Side-chain changes in a minibinder against nucleoside 2-deoxyribosyltransferase

The target is a nucleoside 2-deoxyribosyltransferase from Pseudomonadota, an enzyme that transfers deoxyribose between nucleobases.

Target sequence: MSEQQRKPVVFIAGPMTGYHNFNREEFNAEARILEDRGFTVLNPAILPDGLRHDQYLQITLAMLAQADAVFLLNGWENSVGATREFDRADELGLLFLYQDWESVSIAVLRKRNPVVEVNHA

The site combines a largely hydrophobic surface of strands and loops with an adjoining helix, and has charged residues at its edges. The binder is a 65-residue design with two helices.

Starting design: MSEAARMLLAVAEEPLRAYERHVDRTEAAMERDPDVSGETLARFREMARLGRELFAEQKEAFLRR

A model of the two together, with the target as the first chain:
């Protein structure tokens, strides 16, 4: 077997904190769409309540590290977790899947006006 | 290029094409609008250029994986 064919893996990023059940519904609806298109989906909406923010982030960053692409739900730019995942996906060279053109424009503006340099100490 | 990469790029392309159409229409409208300064138009064109560079860089990084 000279080449292993696997379903592409997509991580879904988007706002969760401060959003109600319909945002879990958005994650789950997109996961179904992507699965029907033949992708393996890493969906953070399956994680149970009760963890600290840092625990959730460590888990979701680990999921992201296993993905080929990140799908960005609208509103991602207003979420601390999702913007961290955006930046990490960029570092890892993942493909970005935007929900619509307005989300694309937000990503362009974010890259044109980068966050002030963060020290990695 | 693998089939997995082709599948993902097909999904990525739709919103990017829609964004590019929006940018082209906006630029054309700005060119015709006498209230839009040359400086404002130049800034918009620079944003458009940076966006195309961003997408090309993201695609290249993905294909290198």
């Amino acid at each position: 077997m000279s080449e292993q064919q696997r379903k592409p893996v997509v991580f879904i990023a988007g706002p969760m904190t401060g959003y109600h059940n319909f945002n879990r519904e958005e994650f789950n609806a997109e996961a179904r769409i992507l699965e029907d298109r033949g992708f393996t989906v890493l969906n953070p909406a399956i994680l149970p309540d009760g963890l600290r923010h840092d625990q959730y982030l460590q888990i979701t960053l680990a999921m992201l590290a296993q993905a080929d692409a990140v799908f960005l739900l609208n509103g991602w730019e207003n979420s601390v977790g999702a913007t961290r995942e955006f930046d990490r996906a960029d570092e890892l060279g993942l493909l970005f899947l935007y929900q619509d053109w307005e989300s694309v424009s937000i990503a362009v503006l974010r890259k044109r006006n980068p966050v002030v340099e963060v020290n990695h100490a | 290029m693998s089939e997995a990469a082709r599948m993902l790029l097909a999904v990525a392309e739709e919103p990017l094409r829609a964004y590019e159409r929006h940018v082209d229409r906006t630029e054309a409208a700005m060119e015709r609008d006498p209230d839009v300064s040359g400086e404002t138009l130049a800034r918009f064109r620079e944003m458009a250029r940076l966006g195309r560079e961003l997408f090309a860089e993201q695609k290249e990084a993905f294909l290198r994986r």

All structures and binding effects described here are model predictions, and experiments might show otherwise. Mutations always refer to the binder, and each variant is made from, and compared with, the best design so far.

Gln58 to Ser, compared with the starting design, is predicted to reduce affinity. Both side chains, in the second helix, lie against the target's Phe96, and serine adds a hydrogen bond to its backbone. However, the binder's Leu16 loses the target's Tyr98 and Val104, which may outweigh the gain. Gln58 stays.

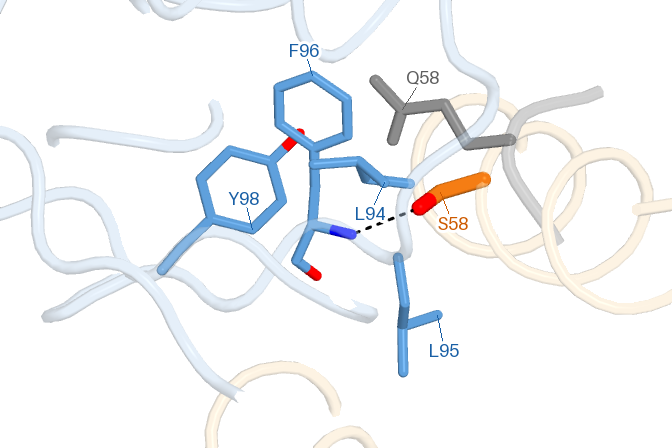
Gln58 to Ser near the target's Phe96 and Tyr98, with the old side chain gray, the new one orange and target residues blue. Dashes in these pictures mark polar contacts in a single prediction; the text goes by what most predictions agree on, which may be fewer bonds.

Leu9 to Trp with Arg65 to Ile can be regarded as roughly neutral for predicted binding. In the first helix, Leu9 touches the target's Leu95, whereas tryptophan finds no lasting partner. At the C-terminus, isoleucine reaches Leu95 but gives up arginine's salt bridge to the target's Asp68 and hydrogen bond to the Leu92 backbone. Gains and losses may cancel, and neither mutation is kept.

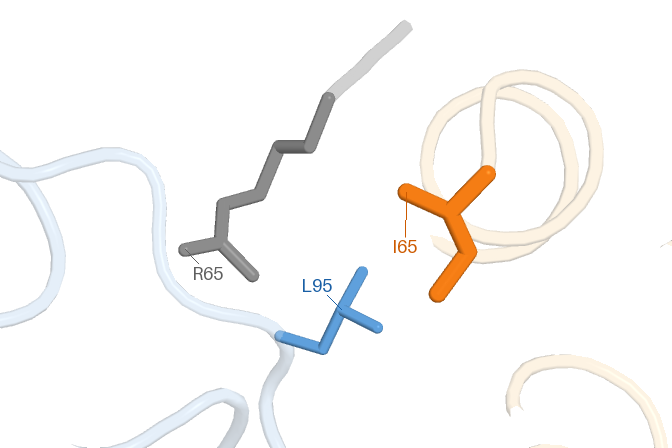
Arg65 to Ile beside the target's Leu95, with the old binder laid onto the new pose.

For binding to the target, Arg43 to Lys with Leu54 to Asn is predicted to be detrimental. Position 43 has no stable target contact in either form. Leu54, in the second helix, rests on the target's Val108 and Lys111, while asparagine only grazes Lys111. Lost hydrophobic packing is the likelier cause, though the pair is not separated. Both are discarded.

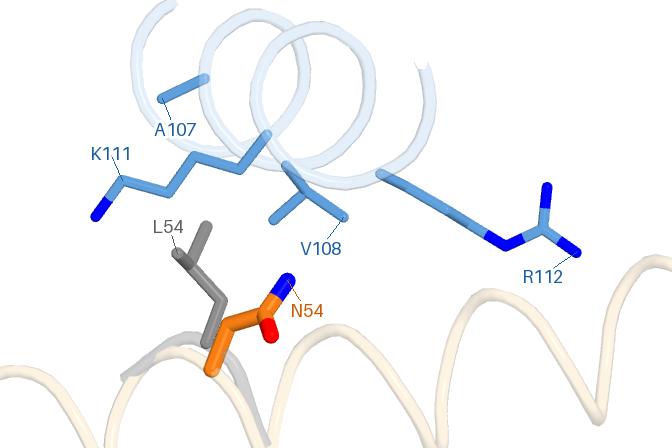
Leu54 to Asn near the target's Ala107, Val108, Lys111 and Arg112.

The model estimates that Ala4 to Leu greatly diminishes binding. Alanine, near the start of the first helix, sits against the target's Pro8; leucine also reaches Arg6 and Asp68. The added contacts do not explain the loss, although a bulky nonpolar group may fit poorly beside these charged loop residues. Ala4 remains.

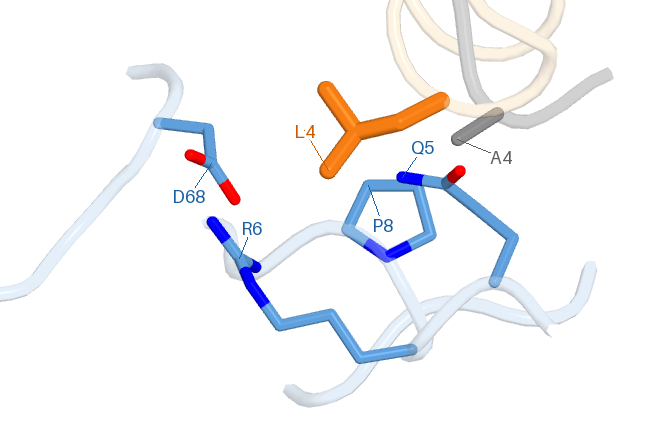
Ala4 to Leu among the target's Gln5, Arg6, Pro8 and Asp68.

Phe62 to Leu is predicted to lower affinity relative to the best design so far. Either residue, late in the second helix, meets the target's Leu95, but the binder's Leu9 and Ala12 now lose that partner while Leu8 gains it. The aromatic ring may help seat both helices around Leu95, and it is retained.

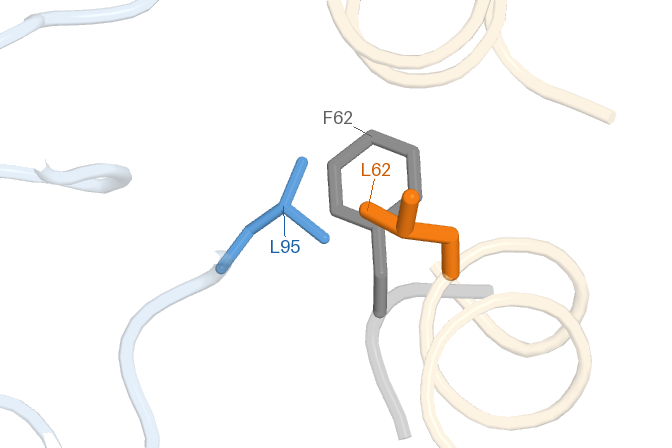
Phe62 to Leu at the target's Leu95, with the old binder laid onto the new pose.

Gly51 to Phe amounts to a severe downgrade in predicted binding. Glycine, in the second helix, lies just within reach of the target's Val108, and with phenylalanine the model cannot place the binder reliably. There is probably no room for a ring where the helices approach so closely. Gly51 stays.

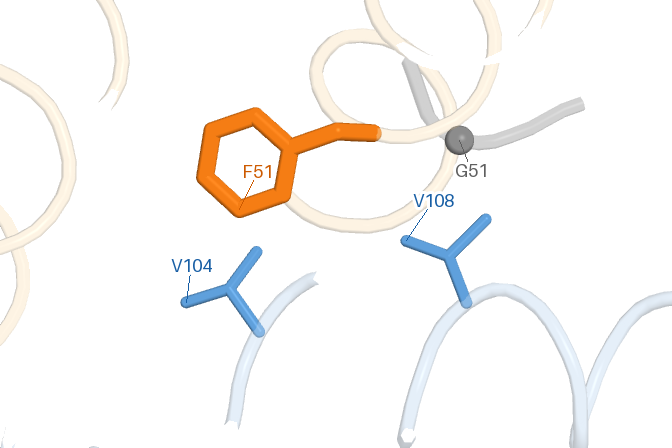
Gly51 to Phe near the target's Val104 and Val108.

For target binding, Val11 to Phe with Pro15 to Leu is computed to be beneficial. Val11 touches the target's Phe39 and Leu97; phenylalanine keeps these and extends to Leu34, Arg37 and Phe71, apparently filling a hydrophobic hollow. Position 15 shifts from the target's Tyr98 and Asp100 to Leu97, and removing proline may steady the first helix. The binder's Glu14 also gains a salt bridge to Arg37. This comparison cannot divide the credit, and both mutations enter the best design so far.

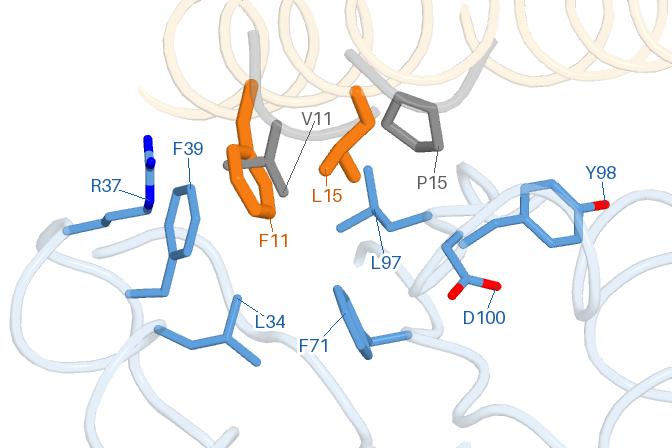
Val11 to Phe and Pro15 to Leu with the target's Leu34, Arg37, Phe39, Phe71, Leu97, Tyr98 and Asp100.

The model estimates that Ala12 to Leu with His22 to Trp weakens binding. Both lie in the first helix. Ala12 only brushes the target's Leu95 and Leu97, whereas leucine presses on Leu97, and tryptophan meets the target's Trp101 as histidine does. The binder's Leu8 and Leu9 lose Asp68 and Leu95, respectively, suggesting that the added bulk displaces the helix. Neither mutation is adopted.

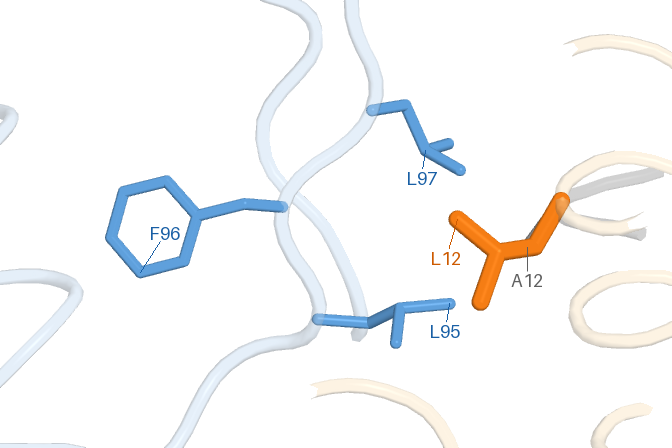
Ala12 to Leu beside the target's Leu95, Phe96 and Leu97.

Ala12 to Leu with Phe62 to Tyr is predicted to reduce affinity. Leucine again reaches the target's Leu97, and tyrosine keeps phenylalanine's contact with Leu95 without gaining a hydrogen bond for its hydroxyl. The contacts offer no clear cause. Leu12 is common to this variant and the previous one, which casts suspicion on it without isolating it. Both mutations are dropped.

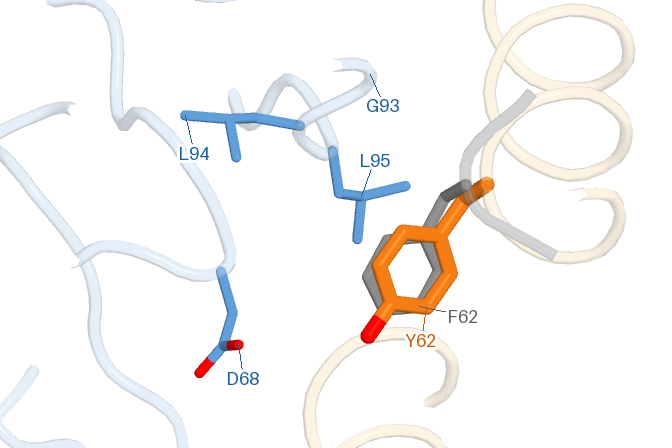
Phe62 to Tyr near the target's Asp68, Gly93, Leu94 and Leu95.

His22 to Arg can be viewed as a neutral mutation for predicted binding. Arginine preserves histidine's contact with the target's Trp101 and adds a salt bridge to Asp100. Such a pair may yield little when it must compete with water, and His22 stays.

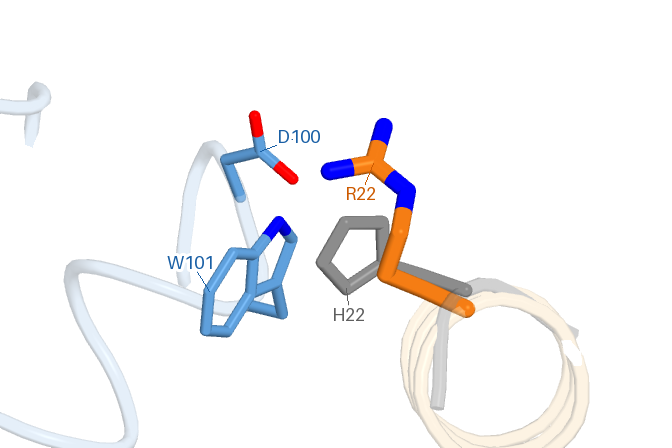
His22 to Arg beside the target's Asp100 and Trp101.

For binding to the target, Leu15 to Val is expected to be neutral. The shorter side chain exchanges the target's Leu97 for Tyr98, and the binder's Ala12 regains Leu95. Position 15 thus appears to accept either aliphatic residue, and leucine is kept.

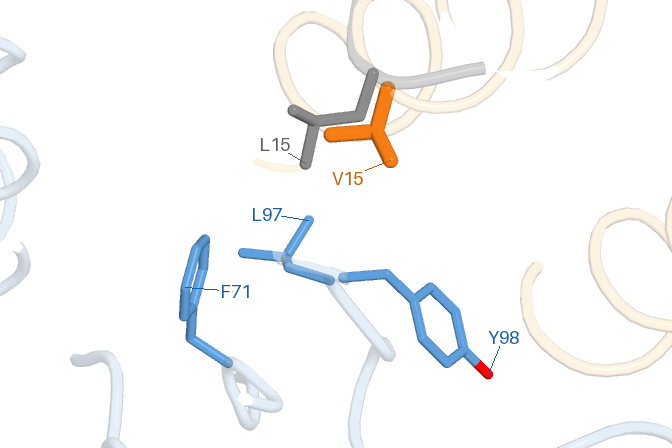
Leu15 to Val near the target's Phe71, Leu97 and Tyr98.

By the model's estimate, Glu14 to Asp with Arg43 to Trp leaves binding essentially unchanged. Aspartate, though shorter, maintains the salt bridge to the target's Arg37, and tryptophan, like arginine, makes no persistent target contact. With the interface much as before, neither is carried forward.

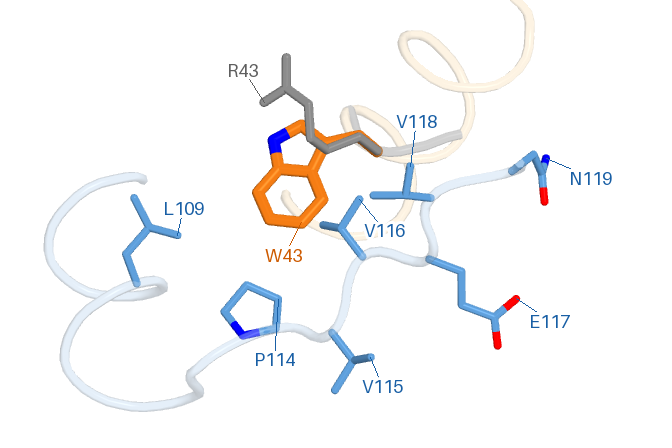
Arg43 to Trp with the target's Leu109 and the stretch from Pro114 to Asn119.

Leu8 to Lys with Glu46 to Val is predicted to reduce affinity sharply. Leu8, in the first helix, nestles among the target's Pro8, Phe39, Asp68 and Ala69, whereas Glu46, in the second, has no regular partner on the target. The variant yields no dependable binding arrangement. A charge in the mostly nonpolar surroundings of position 8 is the more plausible cause, although Val46 cannot be excluded. Both are rejected.

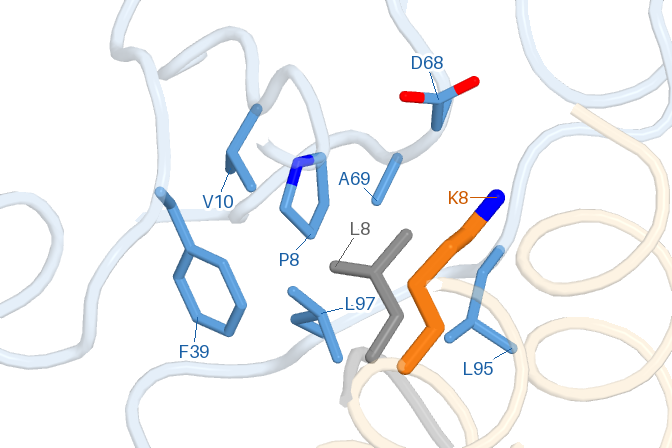
Leu8 to Lys near the target's Pro8, Phe39, Asp68 and Ala69, with the variant laid onto the earlier design's pose.

Glu53 to Lys counts as neutral for predicted binding. Glutamate, in the second helix, forms a salt bridge with the target's Arg112, while lysine holds no stable contact. That even a charge reversal is tolerated suggests this pair contributes little. Glu53 remains.

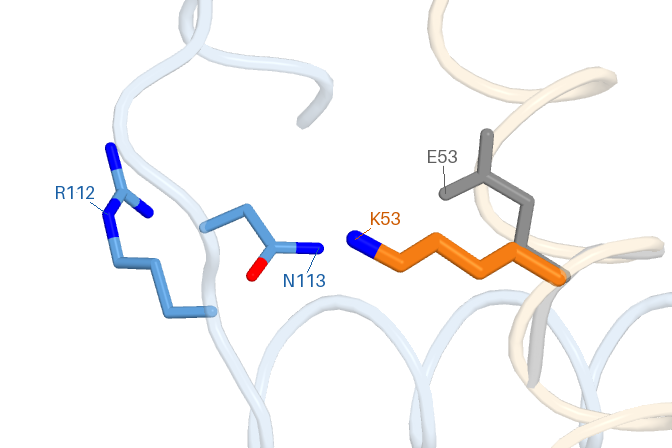
Glu53 to Lys near the target's Arg112 and Asn113.

For target binding, Gln58 to Ser, now alongside Phe11 and Leu15, is predicted to be beneficial. Here glutamine touches the target's Phe96 and Tyr98 and hydrogen bonds to the latter. Serine leaves Tyr98 and bonds to the Phe96 backbone, while the binder's Ala12 gains Leu95 and Phe62 gains Asp68. The same mutation scores worse in the starting design, where it costs Leu16 its contacts. Those are already gone in this background, which may explain the reversal. Ser58 joins the best design so far.

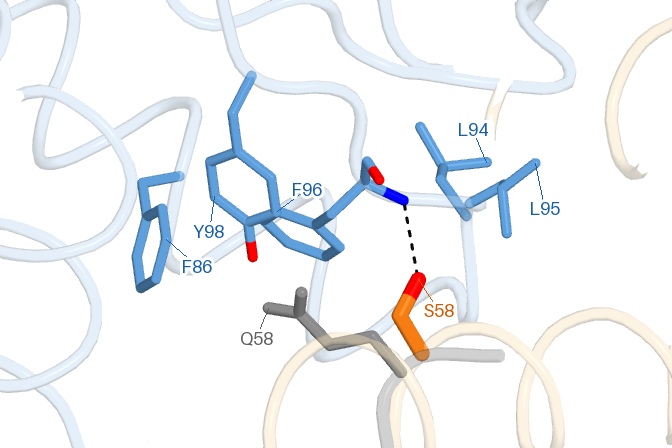
Gln58 to Ser near the target's Phe86, Leu95, Phe96 and Tyr98.

The model estimates that Phe11 to Leu with Ser58 to Tyr diminishes binding. Leucine retains the target's Phe39 and Leu97 but no longer reaches Leu34, Arg37 or Phe71. Tyrosine lies against the target's Asp90 and Phe96 without serine's backbone hydrogen bond. Either loss could be responsible, so Phe11 and Ser58 both stay.

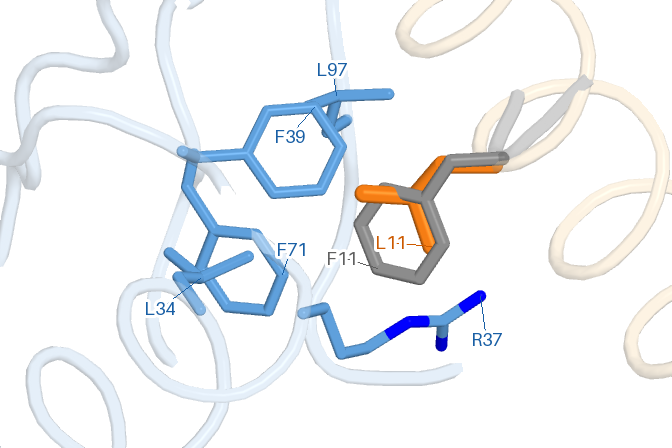
Phe11 to Leu among the target's Leu34, Arg37, Phe39, Phe71 and Leu97.

The best design overall carries Val11 to Phe, Pro15 to Leu and Gln58 to Ser. It is predicted to bind far better than the starting design, with a confidently modelled interface.

Final design: MSEAARMLLAFAEELLRAYERHVDRTEAAMERDPDVSGETLARFREMARLGRELFAESKEAFLRR

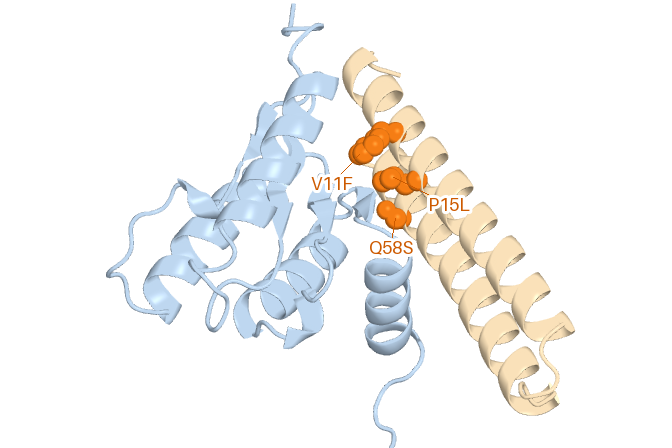
The whole final complex, with the target pale blue, the binder pale orange and side chains that differ from the start as orange spheres.

Against this target, the predictions favor a hydrophobic interface with carefully matched side-chain sizes. On the binder's first helix, this means leucine at 8 against the target's Pro8 and Phe39, phenylalanine at 11 reaching Leu34 and Phe71, and leucine or valine at 15. On the second, it means Phe62 on the target's Leu95 and probably Leu54 on Val108. Serine at 58, bonded to the Phe96 backbone, is favored with Phe11 and Leu15 present, but not in the starting design.

The predictions argue against bulk at binder positions 4 and 51 and against shrinking Phe62 to leucine. Less certainly, since these come from paired mutations, they disfavor leucine at 12, a charge at 8 and a polar residue at 54. Adding a salt bridge at 22 or removing one at 53 changes predicted binding little, so close nonpolar fit appears to matter more than these peripheral charges.